Design review of a nanobody against an Acidiphilium PEP-CTERM protein

A tyrosine on one strand of the target offered both an aromatic face for packing and a hydroxyl for hydrogen bonding, and the starting nanobody was modelled with its CDR3 loop against it. The target was a PEP-CTERM protein-sorting domain-containing protein from Acidiphilium, or possibly one domain of it. All structures and changes in binding were computed, not measured.

Target sequence: MMGSGVAHATPSLDFSVQAWTAQTPNSGSASSNQQALPSNPIISATNAFFTGNFLGLPNWQDNSQNTNTLNDFTNNLTGFSNVKYYNGNSGTTVLSTGGFGSATLFDLTFTLNHTLSATVTHDDGFSLWNATNTGNALFNYAHPTSAVPDSISVGPGTYNLWYLEANGAPAQLTFSNVKVPEPGSLLLLGTGLVGLGLILRRRRSRTA

Starting nanobody: EVQLVESGGGLVQAGGSLRLSCVASGIDIGLHAMAWYRQPPGNERDWVATIVHGATKYADSVKGRFTVSRDNAKNTLYLQMNSLEPEDTATYYCWDFFHDIWGQGTLVTVSS

Predicted starting complex, target first:
Amino acid sequence: MMGSGVAHATPSLDFSVQAWTAQTPNSGSASSNQQALPSNPIISATNAFFTGNFLGLPNWQDNSQNTNTLNDFTNNLTGFSNVKYYNGNSGTTVLSTGGFGSATLFDLTFTLNHTLSATVTHDDGFSLWNATNTGNALFNYAHPTSAVPDSISVGPGTYNLWYLEANGAPAQLTFSNVKVPEPGSLLLLGTGLVGLGLILRRRRSRTA
Amino acid sequence: EVQLVESGGGLVQAGGSLRLSCVASGIDIGLHAMAWYRQPPGNERDWVATIVHGATKYADSVKGRFTVSRDNAKNTLYLQMNSLEPEDTATYYCWDFFHDIWGQGTLVTVSS
């Protein structure tokens, strides 16, 4: 019926991506090196993995039982540019091994000029922080987990999304149900206020 | 263009203090990992300190004596160096991990 040919495009975000990867012997799911947090001890120059820019919305996942590489996770870095590797890493670097034997931590930085609501499906943990405020996480699901969806809603600003991959495949970081304000939202609000004003004036006239 | 410019180096006596600055242009230093490295005369660059989103880490040789910080309003990374030793003599560099850029360095000489 409503055959509108105009669909709202899913917004693309411009992410700065930096990542670290490390062996984590004698670790378990509660260990600090397995948490998607800026305090994670994996962060160091010796564990530097790669940097790059990503344009889009993450829809990264890998359930391959034989590999768990960056290339498999990101579909060969589709949407990435300016990729640079460190410490002998590459797109074939394995992101994690079972038994919490190794882990990879991602820090995705992005800026919004509008409100964004989304569902983030994550295996393993993630947390979301305001990049200019070092207090508490805005959303904290940092602990390793199987794939679970969690909702976020944030206004304009700059943010860091921390994501950790641990305990071997699978891995997932996927944005879905993404919502942004429609371009006409301020006009609709203004029209509503005018309409309310007209209604209030009519009510006052009838009572007088 | 992205640039990092270090300053604040100089000659200081052992036990003294010095504050290094790294002024960035073309980037927002509050968003990404930043680090200090140092290169002693005739030696390789050694990691000194890292700051990421409020978390800081230090090399064992400087822990407790050096403090990394940043002032986002001034787009400046700092290294406060206290209780300086002759072994701290080096050219100090700031590094932006995401852009993989280095400043030109500032020389610190600690005399006995």
């Amino acid at each position: 019926m409503m055959g509108s040919g105009v669909a709202h495009a899913t917004p693309s975000l411009d992410f700065s991506v930096q990542a670290w990867t490390a062996q984590t012997p004698n670790s378990g799911s509660a260990s600090s090196n397995q948490q998607a947090l800026p305090s994670n001890p994996i962060i160091s120059a010796t564990n530097a993995f790669f940097t790059g820019n990503f344009l889009g919305l993450p829809n990264w996942q890998d359930n391959s039982q034989n590999t768990n590489t960056l290339n498999d996770f990101t579909n060969n870095l589709t949407g990435f540019s300016n990729v640079k590797y460190y410490n002998g890493n590459s797109g074939t670097t394995v992101l994690s091994t079972g038994g919490f034997g190794s882990a990879t931590l991602f820090d995705l930085t992005f800026t919004l000029n509008h409100t964004l609501s989304a569902t983030v499906t994550h295996d393993d943990g993630f947390s979301l922080w305001n990049a200019t405020n070092t207090g508490n996480a805005l959303f904290n699901y940092a602990h390793p987990t199987s794939a679970v969806p969690d909702s976020i809603s944030v206004g304009p600003g700059t943010y860091n999304l921390w994501y950790l991959e641990a305990n071997g495949a699978p891995a997932q970081l996927t944005f879905s149900n993404v919502k942004v304000p429609e371009p006409g939202s301020l006009l609709l609000l203004g029209t509503g206020l005018v309409g309310l004003g007209l209604i209030l004036r009519r009510r006052r006239s009838r009572t007088a | 263009e992205v640039q990092l410019v270090e300053s604040g180096g100089g000659l200081v006596q052992a036990g003294g203090s010095l504050r290094l600055s790294c002024v960035a242009s073309g980037i927002d230093i509050g968003l990404h990992a930043m680090a200090w490295y140092r290169q002693p005369p005739g030696n390789e660059r050694d990691w000194v300190a890292t700051i990421v989103h409020g978390a800081t880490k230090y090399a064992d040789s400087v822990k407790g004596r050096f403090t990394v910080s940043r002032d986002n309003a001034k787009n400046t990374l700092y290294l406060q160096m206290n209780s300086l030793e002759p072994e701290d003599t080096a050219t100090y560099y700031c590094w932006d991990f995401f852009h993989d850029i280095w400043g030109q360095g500032t020389l610190v000489t600690v005399s006995s």

Numbering runs sequentially along each chain rather than by an antibody scheme. All mutations were in the binder.

1. Introduced into the binder, His32Arg/Asp100Trp severely compromised predicted affinity. His32 in CDR1 had hydrogen-bonded to target Ser16, while Asp100 in CDR3 had formed a salt bridge with target Lys84 and lain against target Tyr86. The variant had no reliable pose, but tryptophan cannot pair charges with lysine, which may have contributed.

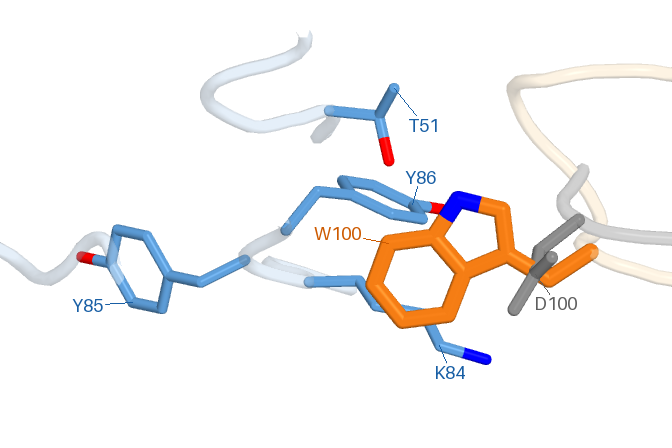
Asp100Trp overlaid on the baseline pose near target Lys84 and Tyr86, with the old side chain gray, the new one orange and target residues blue. Only one of the repeated predictions is pictured each time, with dashes for its possible hydrogen bonds; some don't hold up in repeat predictions, and the text doesn't count them.

2. According to the structural model, Ala33Gln/Val52Ser greatly decreased binding. The backbone of Ala33 in CDR1 had hydrogen-bonded to target Gln18, and Val52 in CDR2 had rested against target Ile43 and Trp162. The new contacts were uncertain; serine plausibly suited that hydrophobic patch poorly, and glutamine may have lacked room.

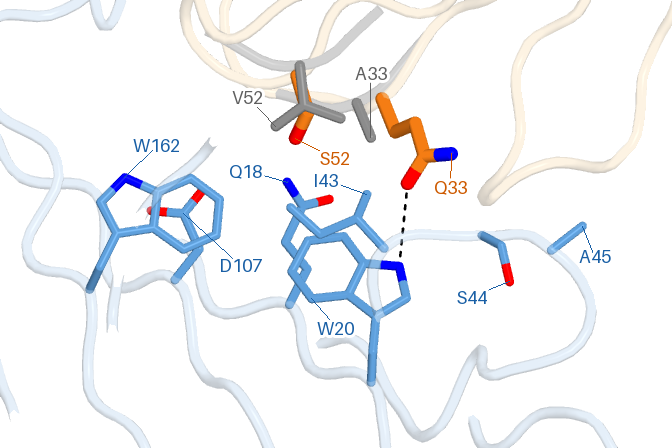
Ala33Gln/Val52Ser with target Gln18, Trp20, Ile43 and Trp162.

3. With Phe97His/Asp100Phe, predicted binding came out much weaker than for the baseline. Phe97 in CDR3 had nestled among target Gln18, Trp20, Ala48, Thr51 and Tyr86, its backbone hydrogen-bonded to that tyrosine. No dependable pose emerged, and either the more polar ring or the missing acid could have been responsible.

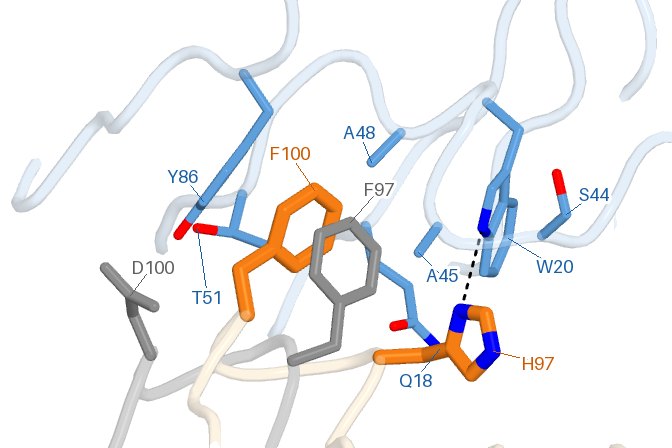
Phe97His/Asp100Phe with target Gln18, Trp20, Thr51 and Tyr86.

4. Ala33Gln/Phe97Lys on the binder brought computed binding down against the baseline. The variant could not be placed with confidence. Lysine would have put a flexible, charged chain where the phenyl ring had met target Trp20 and Tyr86, a likely mismatch, though the glutamine may also have mattered.

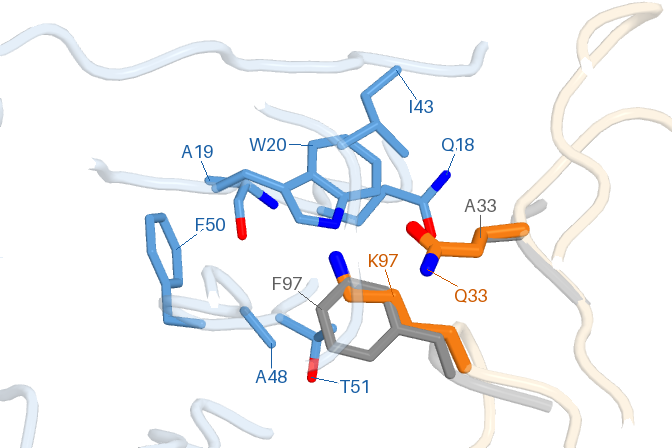
Ala33Gln/Phe97Lys overlaid on the baseline pose near target Gln18, Trp20 and Ala48.

5. The binder with Leu31Ile/Gly54Leu was a weaker predicted hit than the baseline. Leu31 in CDR1 had engaged target Thr109 through packing and a backbone hydrogen bond, whereas Gly54 in CDR2 had only grazed target Thr134. With the new pose unresolved, the contacts did not explain the loss.

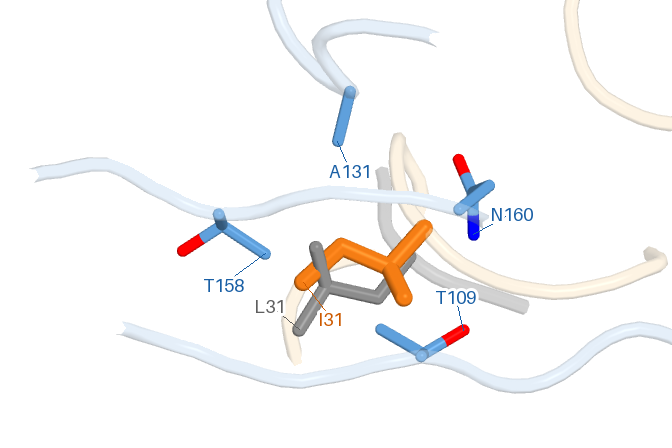
Leu31Ile with target Thr109, Ala131, Thr158 and Asn160.

6. Once introduced, Leu31Ile/Asp100Tyr compromised the expected affinity. An aromatic ring again replaced the charged partner of target Lys84, and isoleucine moved a branch closer to the backbone beside target Thr109. No trustworthy structure was available to distinguish these effects.

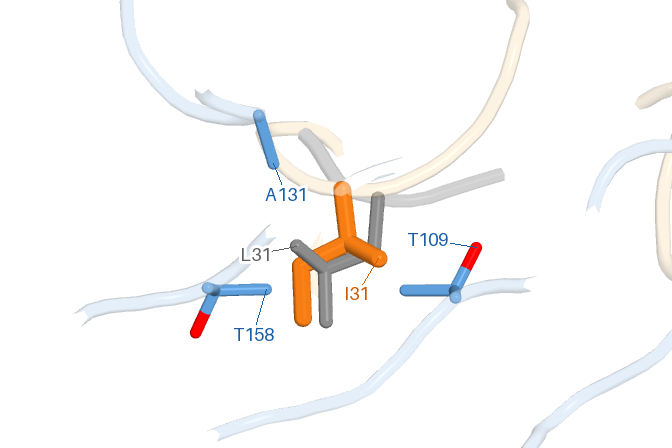
Leu31Ile with target Thr109, Ala131 and Thr158.

7. In the model, His32Gln/Lys57Ile decreased binding to the target. His32 had sat against target Ser16 and Gln18, and Lys57 in CDR2 against target Pro41. Glutamine can still hydrogen-bond and isoleucine can still pack, so without a credible new pose the cause remained unclear.

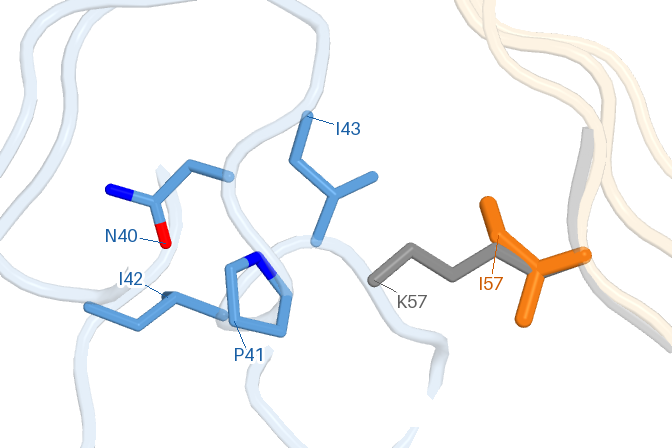
Lys57Ile overlaid on the baseline pose near target Asn40, Pro41 and Ile43.

8. With Gly30Ser/Phe97Glu, computed binding came out weaker than for the baseline. Gly30 in CDR1 had merely brushed target Ala131, while Phe97 had been well surrounded. The cost of burying a carboxylate in that uncharged pocket seemed the likelier cause, although the variant's placement was uncertain.

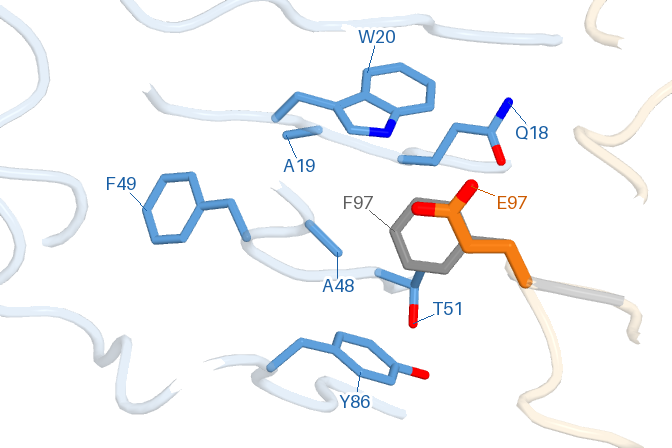
Phe97Glu overlaid on the baseline pose near target Trp20, Ala48, Thr51 and Tyr86.

9. Ala33Thr/His53Arg sent predicted binding down against the baseline, which remained the starting design. His53 in CDR2 had lain against target Pro38, Trp129 and Ala131 and hydrogen-bonded to target Asn160. Both replacements were larger and may have crowded the interface, but no firm pose confirmed this.

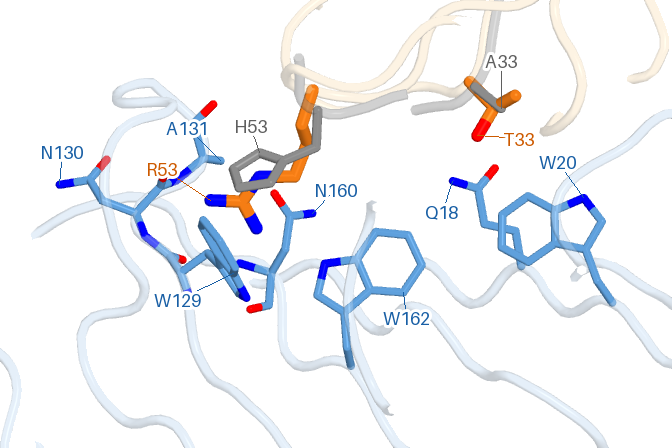
Ala33Thr/His53Arg overlaid on the baseline pose near target Gln18, Trp20, Trp129 and Asn160.

10. The binder with Ala33Ser/Gly54Pro was a much stronger predicted hit and became the baseline. Ser33 kept the backbone hydrogen bond to target Gln18 and added contact with target Trp20. Pro54 packed against target Pro38, Trp129 and Thr134, where glycine had offered almost nothing. Elsewhere, binder Leu31 reached target Ala131 and Asn160, binder Lys57 gained a hydrogen bond to the backbone of target Ser39, and binder His53 lost its bond to Asn160. Compact side chains apparently filled spare room, and proline may have stiffened CDR2, but neither mutation was tested alone.

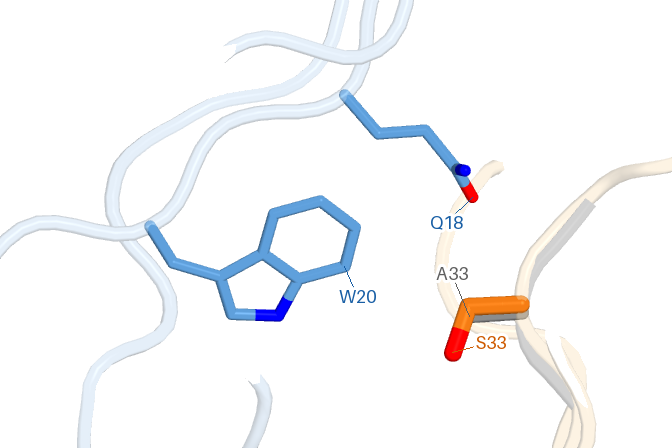
Ala33Ser with target Gln18 and Trp20.

11. Introduced into this new baseline, His53Val/Phe97Ile badly compromised modelled affinity. His53 had been hydrogen-bonding to the target backbone at Asn130 and Ala131, which a valine side chain cannot do. Isoleucine also lacked the flat ring that had met target Trp20 and Tyr86. Both explanations were tentative, since the variant found no convincing pose.

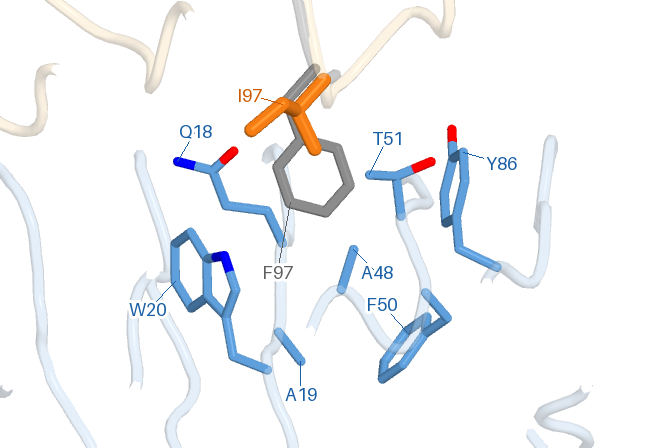
Phe97Ile with target Gln18, Trp20, Ala48 and Tyr86.

12. According to the model, Leu31Tyr/Ser33Asn sharply decreased binding. Leu31 had fitted among target Thr109, Ala131, Thr158 and Asn160, and Ser33 against target Trp20. The new arrangement was unresolved, but the larger side chains may have exceeded the space around CDR1.

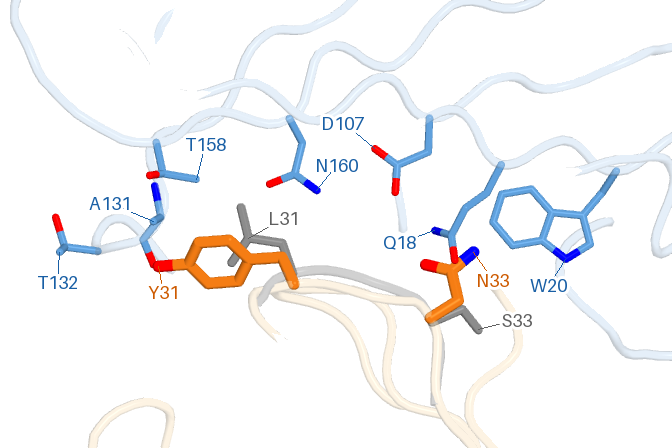
Leu31Tyr/Ser33Asn overlaid on the baseline pose near target Gln18, Trp20, Ala131 and Asn160.

13. With Phe97Trp/Phe98Trp, predicted binding came out far weaker than for the baseline. Next to the Phe97 pocket, binder Phe98 had covered target Ser16, Val17, Thr51 and Gly52. Both positions stayed aromatic, suggesting a problem of size or shape, though no reliable pose showed where.

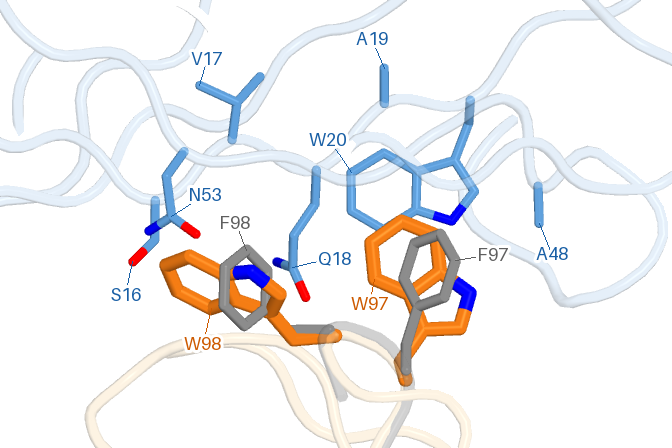
Phe97Trp/Phe98Trp overlaid on the baseline pose near target Ser16, Val17, Gln18 and Trp20.

14. Gly30Arg/Lys57His moved computed binding up against the baseline, and both mutations were carried forward. Arg30 reached target Thr132, where glycine had made no steady contact. Lys57 had hydrogen-bonded to the target backbone at Ser39 and Asn40; His57 instead bonded to the backbone of target Pro38 and lay against Ser39 and Ile43. Binder Trp47, in the framework, gained contact with target Ser44 and Ala45, and binder Ala55 with target Ser39. Meanwhile, binder Leu31 drew away from target Ala131 and Asn160, and binder His32 lost its hydrogen bond to target Ser16. A closer fit along the target loops may have outweighed those losses, although the two mutations' shares were unknown.

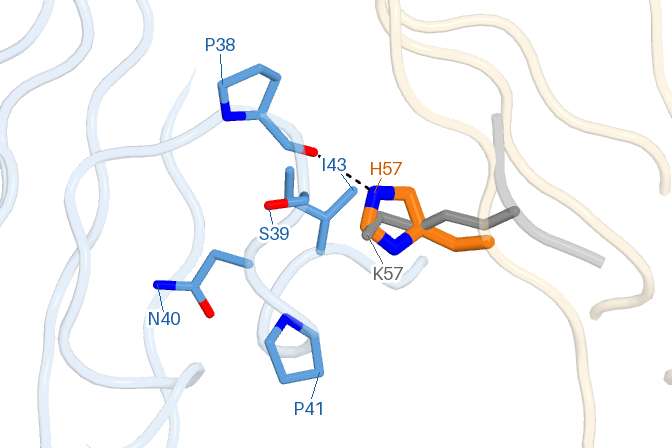
Lys57His with target Pro38, Ser39, Asn40 and Ile43.

15. The binder with Ala55Thr/Phe97His was a far weaker predicted hit than the baseline. Thr55 in CDR2 kept alanine's contacts with target Pro38 and Ser39 and added a hydrogen bond to the Pro38 backbone. His97 retained most of phenylalanine's contacts and hydrogen-bonded to target Gln18, while binder Ser33 lost touch with target Trp20. These contacts hardly explained so large a drop; stripping water from the new polar groups may have cost more than their bonds returned.

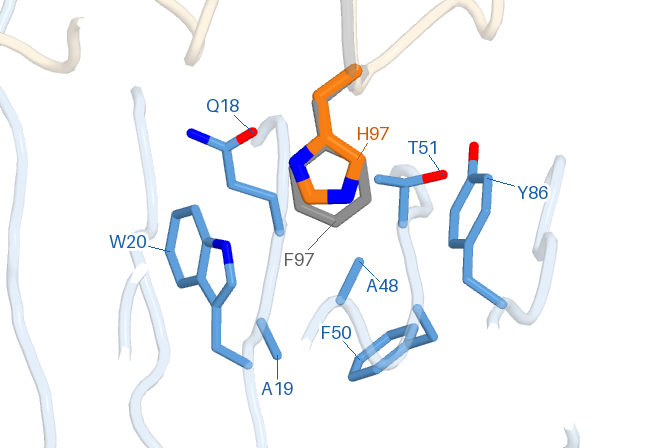
Phe97His with target Gln18, Trp20, Thr51 and Tyr86.

The best design overall was variant 14, carrying Gly30Arg/Ala33Ser/Gly54Pro/Lys57His. Its predicted binding was far better than that of the start, and its interface was modelled with moderate confidence.

Final nanobody: EVQLVESGGGLVQAGGSLRLSCVASGIDIRLHSMAWYRQPPGNERDWVATIVHPATHYADSVKGRFTVSRDNAKNTLYLQMNSLEPEDTATYYCWDFFHDIWGQGTLVTVSS

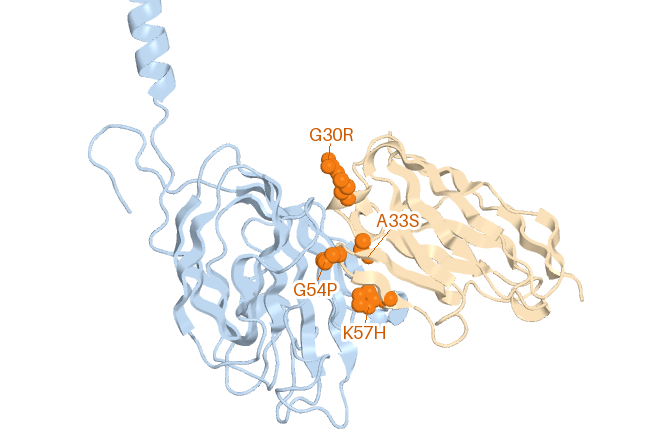
The whole final complex, with the target pale blue, the binder pale orange and side chains that differ from the start as orange spheres.

The predictions favored a CDR3 with Phe97 in the pocket bounded by target Trp20 and Tyr86, Phe98 on the neighboring strands, and Asp100 opposite target Lys84. In CDR2 they favored hydrophobic Val52 against target Ile43 and Trp162, compact Pro54 and Ala55 beside target Pro38, and histidines at 53 and 57 that could hydrogen-bond to target loop backbone. CDR1 fared best with a long Arg30, an aliphatic Leu31 and a small Ser33, while framework Tyr37 and Trp47 covered the area around target Ala45.

They disfavored variants with polar, charged, aliphatic or bulkier replacements for binder Phe97, aromatics in place of Asp100, or side chains larger than serine at 33. Because every mutation came in a pair, these preferences remained inferences for any single position.